We begin with an antibody Fv already posed on its target, 6-O-methylguanine-DNA methyltransferase from Debaryomycetaceae, a member of a family of DNA repair enzymes. Everything here is computed: the structures are models, the binding outcomes are predictions drawn from them, and nothing has been measured. Residues are numbered sequentially along each chain.

Target sequence: MRLTDESKAFHFGVYSIVFQIPYGKVTSYGHIAYLLNKPQNSRQVGSSLKHCSFIISQLNENLDPSNSDWLNVNELPWWRVVSSSGKISPREANGQYIQRDKLLQENVAVSEGHMVDMDEYGWFPEDINY

Starting design, our first reference: VH: QVQLKQSDAELVKPGASVKISCKASGYNFTQYLLHWVKQKPEQGLDWIGYILPNSGKAKYNEKFKDKVTLTADKSSSTASMHLNSLTSEDSAVYFCKRDEYGISYWGQGTTLTVSS VL: DILMTQSHKFMSTSVGDRVSITCKASQDIEDVLAWYQQKPGRSPKVLIYSASTRHTGVPDRFTGSGSGTDFTLTISNVQSEDLTDYFCQQLFTLEDTFGVGTKLELK

Predicted complex (target, then binder):
């Protein structure tokens, strides 16, 4: 499927913001959408992260890894994004436990209900450069 | 096999301090929270708090925050609970526990008796 | 804070009977609830986790049901060794909370 220039800009913005989430912190899909000035697009943020391997391959097309716009999908800290309530999204095949384990490795506590305390671990800047 | 082995029973005098330990084996000590729970004889269970063993960061139930300090030693896979200024109200069995996929693994318990 | 309420501290029964112990959460905890059996001087033993999943080695006369806020542990064909303490625990949040327990006694 072909990505439009506007769609590519949206996805690049999502990944740029996600790369800036501090170690040991989380943010929400809705807050990323807010930072992009697209506050109704939290589902599209989730879709962007779900399909990040394909979308990043399209964004990297004709770019060399030395280019400043080149994105390393293997370093994208996707696990630092949760719902506004702190819930880890349901995932196929133990995906919630993979995200839980990555968060615990960063000293972010996760309950057996897959909940993160957003008051303690939340990162919610009012604006950001991306 | 997951195992949590706690230190032996303690008999101490009021005003003293005590350390109760919990040695973990059979899993990666830093990948799971460790909880502490108090049970007085013939009574319910009170959650004391948890520790993140990798960082040593802990969170406490409000009623225990001035009584208890939780620590963890990654090199020995041992968590410890320090209780200060002991009174008869601190006499109880203390458990460490670790949760995994909805299942809790409990230590055998450590009986603390505070007696004059 | 989530409160876990067991409405009966004591229940009387006879060997061979069917008994149901209830637990109510003050808010929706999905199915993230465990049932424990505890004999005097022993650590709690998991009977049921995820509200309805029987732990390995637990007899099939123990069944768990419910979700959300209302949960039930049912013991069919009660045996003499079942006459002990039972309590629930929610694991939905990081602040563990427990029911006060129900003691099952011989009638």
């Amino acid at each position: 499927m072909r990505l439009t220039d506007e769609s590519k800009a949206f996805h690049f913005g999502v990944y740029s913001i996600v790369f800036q989430i501090p170690y040991g912190k989380v943010t929400s899909y809705g807050h990323i959408a807010y930072l992009l000035n697209k506050p109704q697009n939290s589902r599209q943020v989730g879709s962007s992260l779900k399909h990040c391997s394909f979308i990043i391959s399209q964004l990297n097309e004709n770019l060399d890894p030395s280019n400043s716009d080149w994105l390393n999908v293997n370093e994208l800290p996707w696990w630092r994004v949760v719902s506004s309530s702190g819930k880890i999204s349901p995932r196929e095949a133990n995906g919630q436990y993979i995200q839980r384990d990555k968060l615990l490795q960063e000293n972010v506590a996760v309950s057996e209900g897959h909940m993160v305390d957003m008051d303690e671990y939340g990162w919610f800047p009012e604006d950001i450069n991306y | 096999q997951v195992q949590l082995k706690q230190s032996d029973a303690e008999l101490v005098k009021p005003g003293a301090s005590v350390k109760i330990s919990c040695k973990a084996s059979g899993y990666n000590f830093t990948q799971y929270l460790l909880h502490w729970v108090k049970q007085k004889p013939e009574q319910g269970l009170d959650w004391i708090g948890y520790i993140l063993p990798n960082s040593g960061k802990a969170k406490y139930n409000e009623k225990f925050k001035d009584k208890v300090t939780l620590t963890a030693d990654k090199s020995s896979s041992t968590a410890s609970m320090h209780l200060n200024s002991l009174t008869s109200e601190d006499s109880a069995v203390y458990f460490c526990k670790r949760d995994e996929y909805g299942i809790s693994y409990w230590g055998q318990g450590t009986t603390l008796t505070v007696s004059s | 804070d989530i409160l876990m309420t067991q409405s009966h501290k004591f229940m009387s029964t006879s060997v061979g009977d069917r008994v149901s112990i209830t637990c109510k959460a003050s808010q929706d905890i999905e199915d993230v609830l465990a049932w424990y059996q505890q004999k005097p001087g022993r650590s709690p033993k998991v009977l049921i986790y995820s509200a309805s999943t029987r732990h390995t080695g637990v007899p099939d006369r123990f069944t768990g049901s419910g979700s959300g806020t209302d949960f039930t542990l049912t013991i069919s064909n009660v045996q003499s060794e079942d006459l002990t303490d039972y309590f629930c625990q929610q694991l939905f949040t990081l602040e563990d909370t427990f029911g006060v327990g129900t003691k099952l006694e011989l009638k």

Look at how it sits. VH covers a patch around L104, N107 and A109. L33 and L52 rest on L104 and A109, Y50 also meets A109, and L52, N54 and S55 all reach N107. At the edge, K57 and K59 form salt bridges with the acids E120 and D117. In the third VH loop, Y101 lies against Y97, and the backbones of Y101 and G102 hydrogen-bond to E112. VL takes the neighboring loop: E30 pairs with K87, V32 touches E112 and G113, L91 and F92 run along S111 to M115, and L94 nestles against A109, V110 and S111.

## Design 1: VH S55H

The first mutation is S55H, in the second VH loop. It is predicted to be tolerated, with binding about unchanged, so the reference stays as it is. S55 simply touches N107. H55 keeps that contact, and its side chain adds a hydrogen bond to the backbone of Q105, while K57 now also meets Y121. The extra contacts bring no predicted gain, and the model doesn't say why.

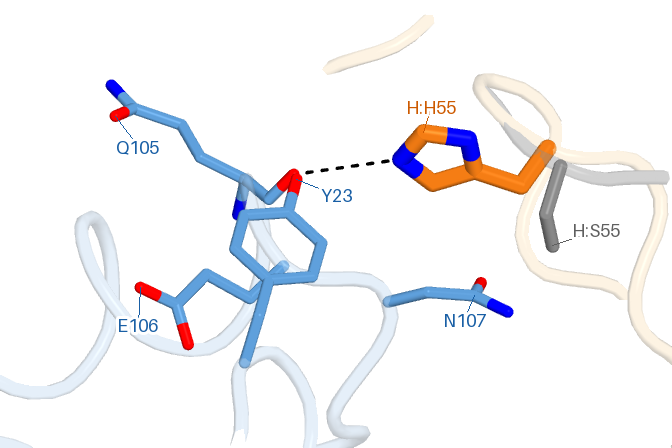
VH S55H near target residues Y23, Q105, E106 and N107, with the old side chain in gray, the new one in orange and the target in blue. Only one of the repeated predictions is pictured each time, with dashes for its possible hydrogen bonds; the text follows the consensus of the predictions, so the two can differ.

## Design 2: VH L52Q

Next, L52Q, a polar side chain of similar length in the same loop. Predicted binding is reduced, and the reference is kept. L52 sits against N107 and A109. Q52 instead hydrogen-bonds to the backbone of N107 and to Y121, but its packing on A109 is gone, and so is the salt bridge from K57 to E120. A plausible reading is that the new hydrogen bonds don't repay the lost hydrophobic contact.

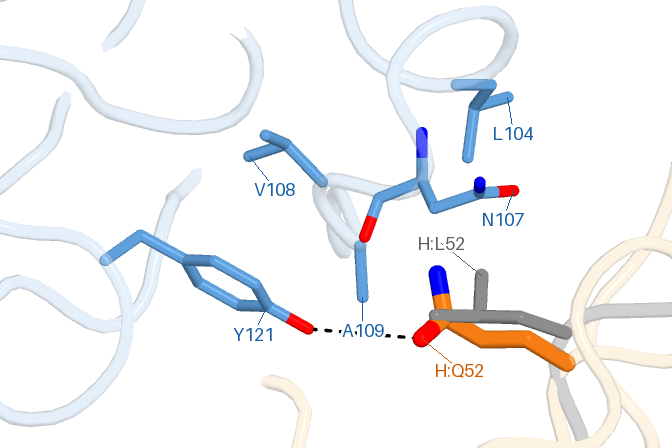
VH L52Q with target residues L104, N107, V108, A109 and Y121.

## Design 3: VH L52F + VL L94F

Here two leucines become phenylalanine, one in each chain. The pair is predicted to be strongly damaging, and neither mutation is carried forward. In the reference, VH L52 lies on N107 and A109, and VL L94 on A109, V110 and S111. The model can't place either new ring reliably. Perhaps the bulkier aromatic groups fit poorly in these places, but the design doesn't tell us which one does the harm.

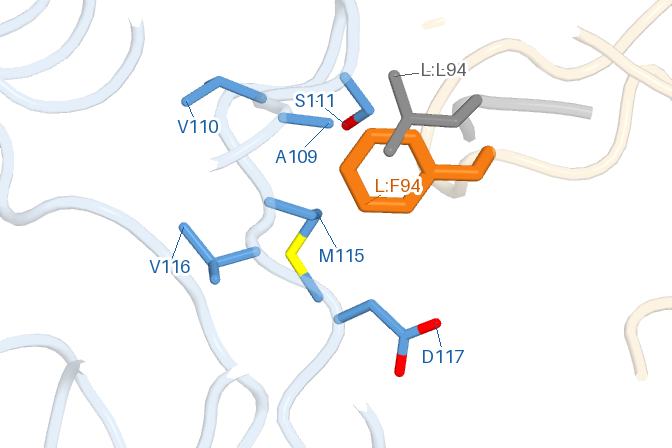
VL L94F with target residues A109, V110, S111, M115, V116 and D117.

## Design 4: VL L94D

Now L94 changes alone, to aspartate. The mutation is predicted to destabilize the complex severely, and the reference holds. L94 offers a greasy surface to A109, V110 and S111. D94 has no trustworthy placement, so we can't read new contacts from it. The likely problem is chemical: a negative charge is a poor substitute for a hydrophobic group beside alanine and valine.

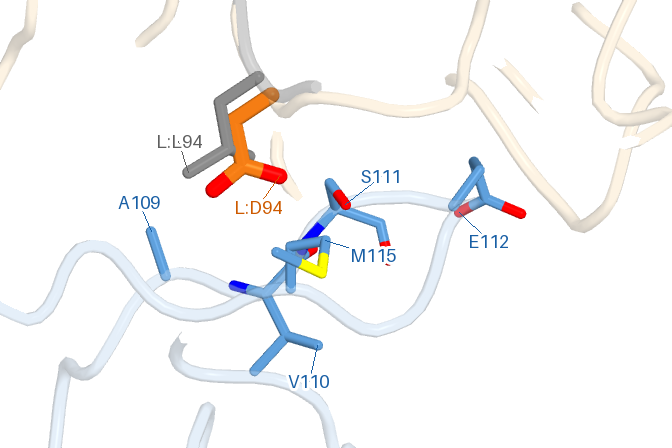
VL L94D laid onto the earlier design's pose, with target residues A109, V110, S111, E112 and M115.

## Design 5: VH L52I + VL T93I

Position 52 returns, this time as L52I, together with T93I in the third VL loop. This pair is predicted to bind better, and it becomes the new reference. I52 still packs on N107 and now meets L104, in place of A109, while S55 loses its contact with N107. At position 93, both T and I only graze S111. Isoleucine keeps position 52 hydrophobic and about the same size, which may suit this patch, though the two mutations are not tested apart.

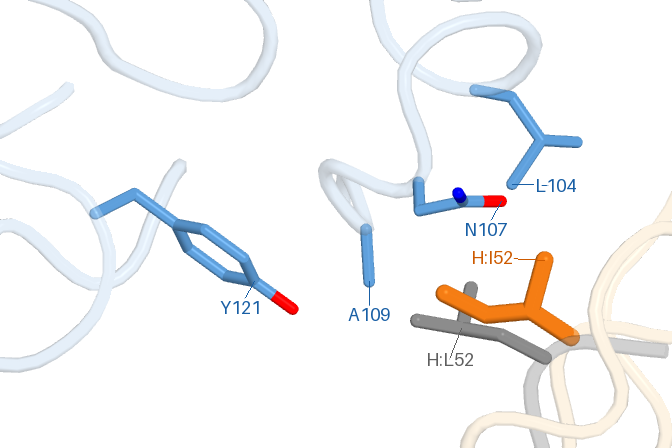
VH L52I with target residues L104, N107, A109 and Y121.

## Design 6: VH I52Y + VH G102H

Starting from that reference, I52Y combines with G102H in the third VH loop. The design is predicted to bind far worse, so both changes are dropped. I52 had been resting on L104 and N107, and G102 had been giving a backbone hydrogen bond to E112. Neither Y52 nor H102 is positioned with any certainty. Both replacements are much larger than what they replace, which may be the trouble, but the blame can't be divided between them.

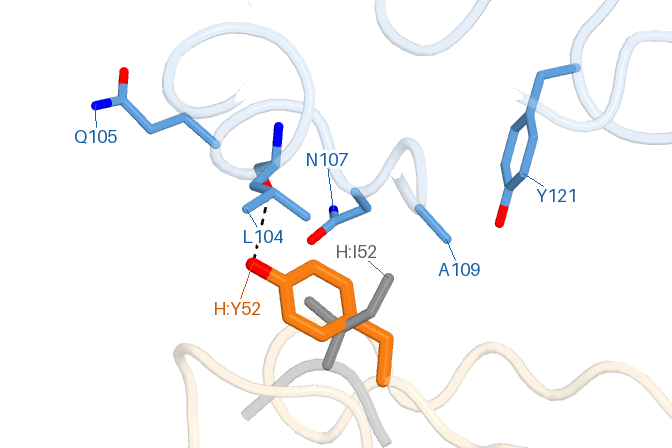
VH I52Y with target residues L104, Q105, N107, A109 and Y121.

## Design 7: VH Y50N + VH S55N

Two asparagines enter the second VH loop: Y50N and S55N. Predicted binding is reduced, and the reference is unchanged. Y50 lies against A109, whereas N50 finds no lasting partner on the target. S55 gives up its hydrogen bond to N107, though N55 still touches that residue and neighboring N54 now bonds to it. Since N107 remains engaged, the lost contact at A109 is the likelier cause, without being proven by this pair.

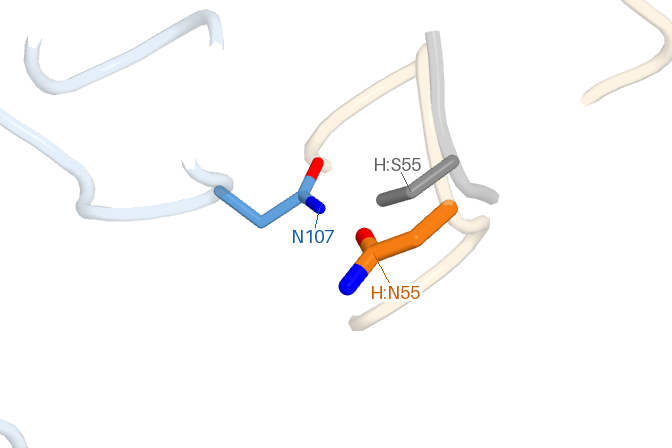
VH S55N with target residue N107.

## Design 8: VH L33W + VL L94F

L33W, in the first VH loop, comes with L94F in VL. Together they are predicted to be strongly damaging, and the reference remains. L33 and L94 both contact A109, with L94 also reaching V110 and S111. The model is unsure where either aromatic side chain goes. Both are larger than leucine, so crowding around A109 is a reasonable suspicion, but not a separate verdict on W33.

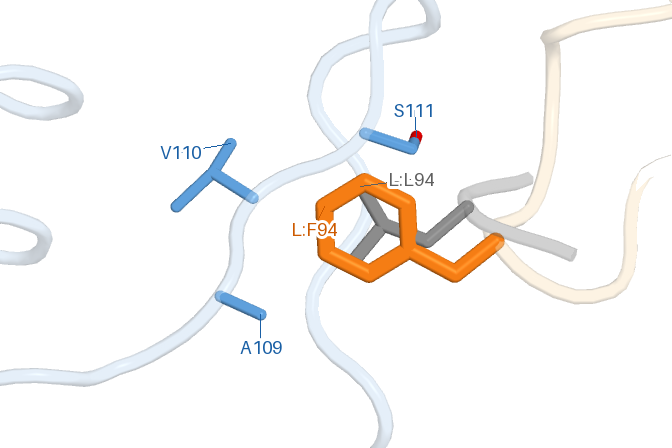
VL L94F with target residues A109, V110 and S111.

## Design 9: VH T30R + VL F92W

This design joins T30R, at the rim of the first VH loop, to F92W in VL. It is predicted to bind worse, and neither change is kept. T30 and R30 alike only brush L104. W92 retains the contacts of F92 with G113 and M115 and its backbone hydrogen bond to S111, and even adds K87. On paper nothing is lost, so the contacts don't explain the decline.

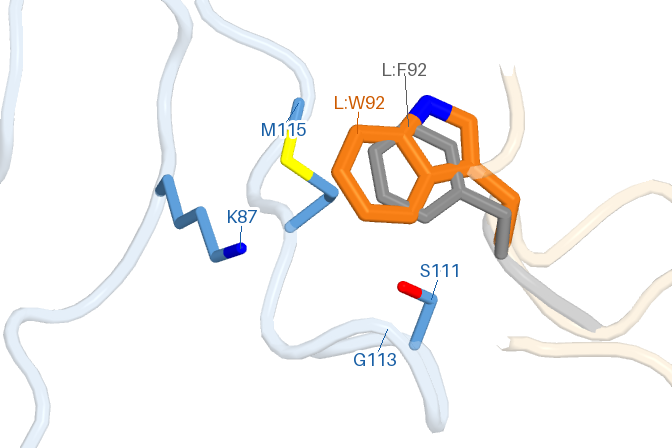
VL F92W with target residues K87, S111, G113 and M115.

## Design 10: VH Q31S

A single mutation, Q31S, shortens a side chain in the first VH loop. It is predicted to be tolerated, with no real change in binding, and the reference keeps Q31. Both Q31 and S31 make only passing contact with R100 and L104, while S55 regains its touch on N107. With so little resting on this side chain, a neutral result is unsurprising.

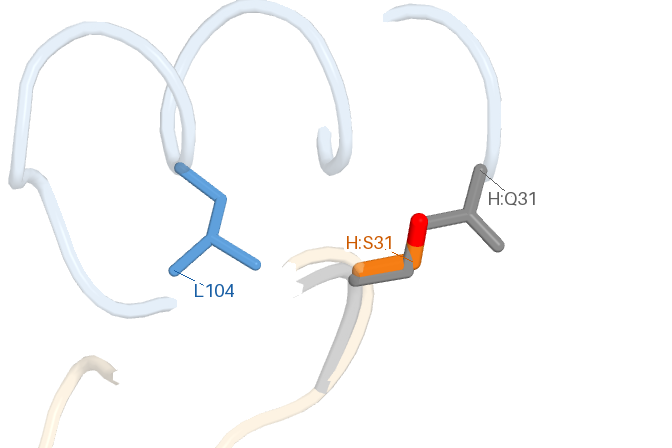
VH Q31S with target residue L104.

## Design 11: VH Y101R

Y101R changes the third VH loop, again on its own. It is predicted to be advantageous, and R101 enters the reference. Y101 packs on Y97 and hydrogen-bonds to E112 through its backbone. R101 preserves both contacts and adds a hydrogen bond to N94, while the backbone of Q31 now bonds to R100. The added polar contact at N94 probably helps, since nothing listed for Y101 is given up.

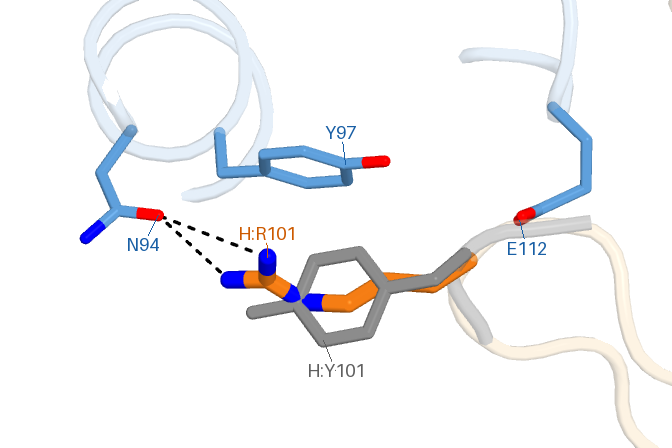
VH Y101R with target residues N94, Y97 and E112.

## Design 12: VH S55A + VL L94T

Two familiar positions change together: S55A and L94T. The pair is predicted to stabilize the complex further, and it becomes the reference. A55 still rests on N107 but loses the hydrogen bond that S55 made there. T94 touches the same three residues as L94: A109, V110 and S111. It seems that a smaller, uncharged side chain can serve at 94, although the gain belongs to the pair.

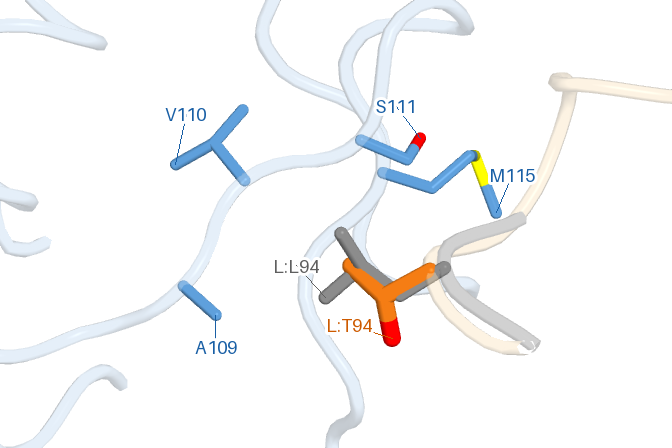
VL L94T with target residues A109, V110, S111 and M115.

## Design 13: VH Q31S + VL T53N

Q31S returns, accompanied by T53N in the second VL loop. Predicted binding is unchanged, and the reference stands. Residue 31 bonds to R100 through its backbone, which serine does equally well. Neither T53 nor N53 has a steady contact with the target, so there is little here to gain or lose.

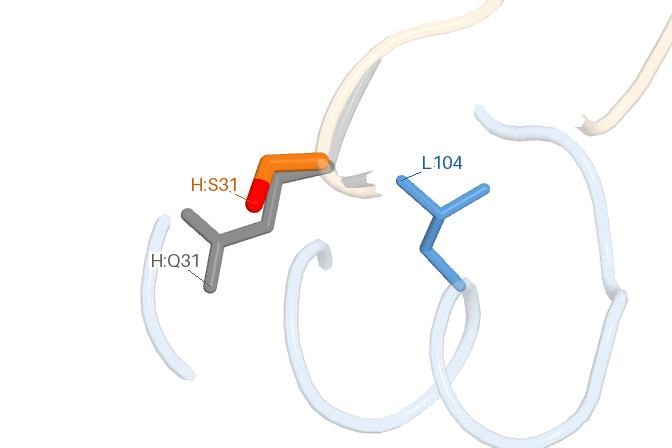
VH Q31S, drawn in the design that also carries VL T53N, with target residue L104.

## Design 14: VH Q31S + VL L33V

Q31S appears once more, now with L33V in the first VL loop. This too is predicted to be tolerated, without a shift large enough to replace the reference. S31 keeps the backbone bond to R100, and VL position 33 has no steady target contact with either side chain.

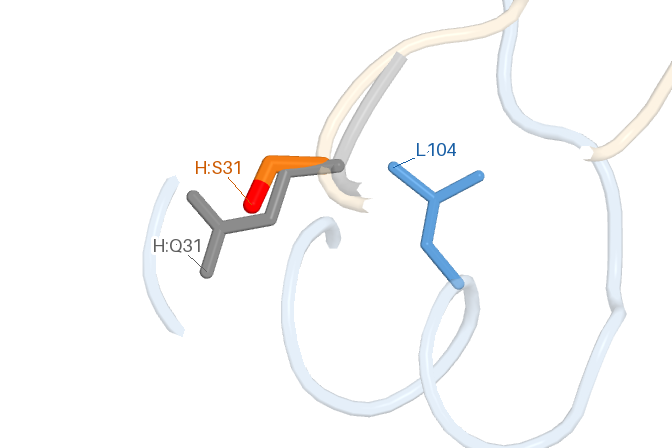
VH Q31S, drawn in the design that also carries VL L33V, with target residue L104.

## Design 15: VH K59R + VL I93P

K59R swaps one positive side chain for another, and I93P puts a proline into the third VL loop. Predicted binding is strongly reduced, and the reference is retained. K59 had been bridging D117 and E120, while I93 had only skimmed S111. Neither replacement settles into a dependable position. Arginine keeps the charge, so charge alone can't account for the loss, and the two mutations remain entangled.

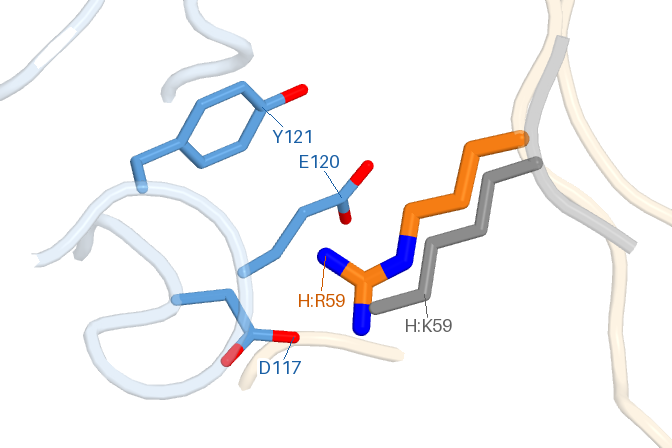
VH K59R laid onto the earlier design's pose, with target residues D117, E120 and Y121.

## Design 16: VH T30Y + VL L91I

Finally, T30Y in VH meets L91I in VL. The design is predicted to bind worse, and the reference is left alone. Y30 loses even the faint touch T30 had on L104. I91 reproduces the contacts of L91 with E112 and G113, and F92 gains a backbone bond to G113. These contacts offer no clear reason for the drop.

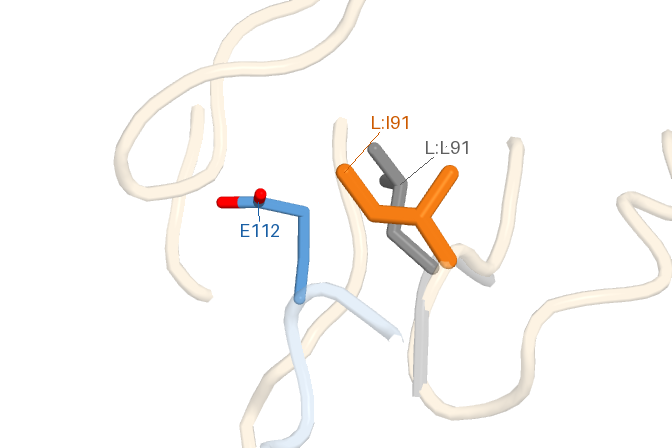
VL L91I with target residue E112.

## The final design

The last reference is the overall best, the one set by S55A + L94T. It carries L52I, S55A and Y101R in VH, and T93I and L94T in VL, and it is predicted to bind far better than the start.

Final design: VH: QVQLKQSDAELVKPGASVKISCKASGYNFTQYLLHWVKQKPEQGLDWIGYIIPNAGKAKYNEKFKDKVTLTADKSSSTASMHLNSLTSEDSAVYFCKRDERGISYWGQGTTLTVSS VL: DILMTQSHKFMSTSVGDRVSITCKASQDIEDVLAWYQQKPGRSPKVLIYSASTRHTGVPDRFTGSGSGTDFTLTISNVQSEDLTDYFCQQLFITEDTFGVGTKLELK

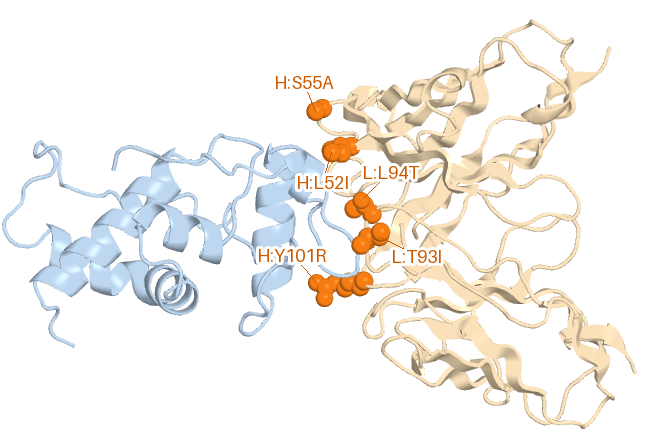
The whole final complex, with the target in pale blue, the binder in pale orange and the side chains that differ from the start as orange spheres.

## What this target wants from a binder

The predictions favor a compact VH surface over N107 and A109. At 52 that means a branched hydrophobic residue: isoleucine does well, glutamine does worse, and the designs with phenylalanine or tyrosine fail, though always with a partner mutation. L33 and Y50 are best left facing A109. Position 55 needs little: histidine is neutral, and alanine sits in the best design.

Around the acids D117 and E120, the predictions favor keeping K59; arginine is tested only beside a proline. At 101, arginine is the clearest single gain, although its bond to N94 is absent from the final model, so that explanation stays tentative. G102 is worth keeping for its backbone bond to E112.

In VL, position 94 favors a modest, uncharged side chain such as threonine or leucine. Aspartate is strongly disfavored, and phenylalanine appears only in failing pairs. E30 opposite K87, V32, L91 and F92 complete the surface, and the designs that alter L91 or F92 do worse for reasons still unclear. VH position 31 is free to vary between glutamine and serine. Above all, the predictions advise against bulk or negative charge where the binder closes over A109 and V110.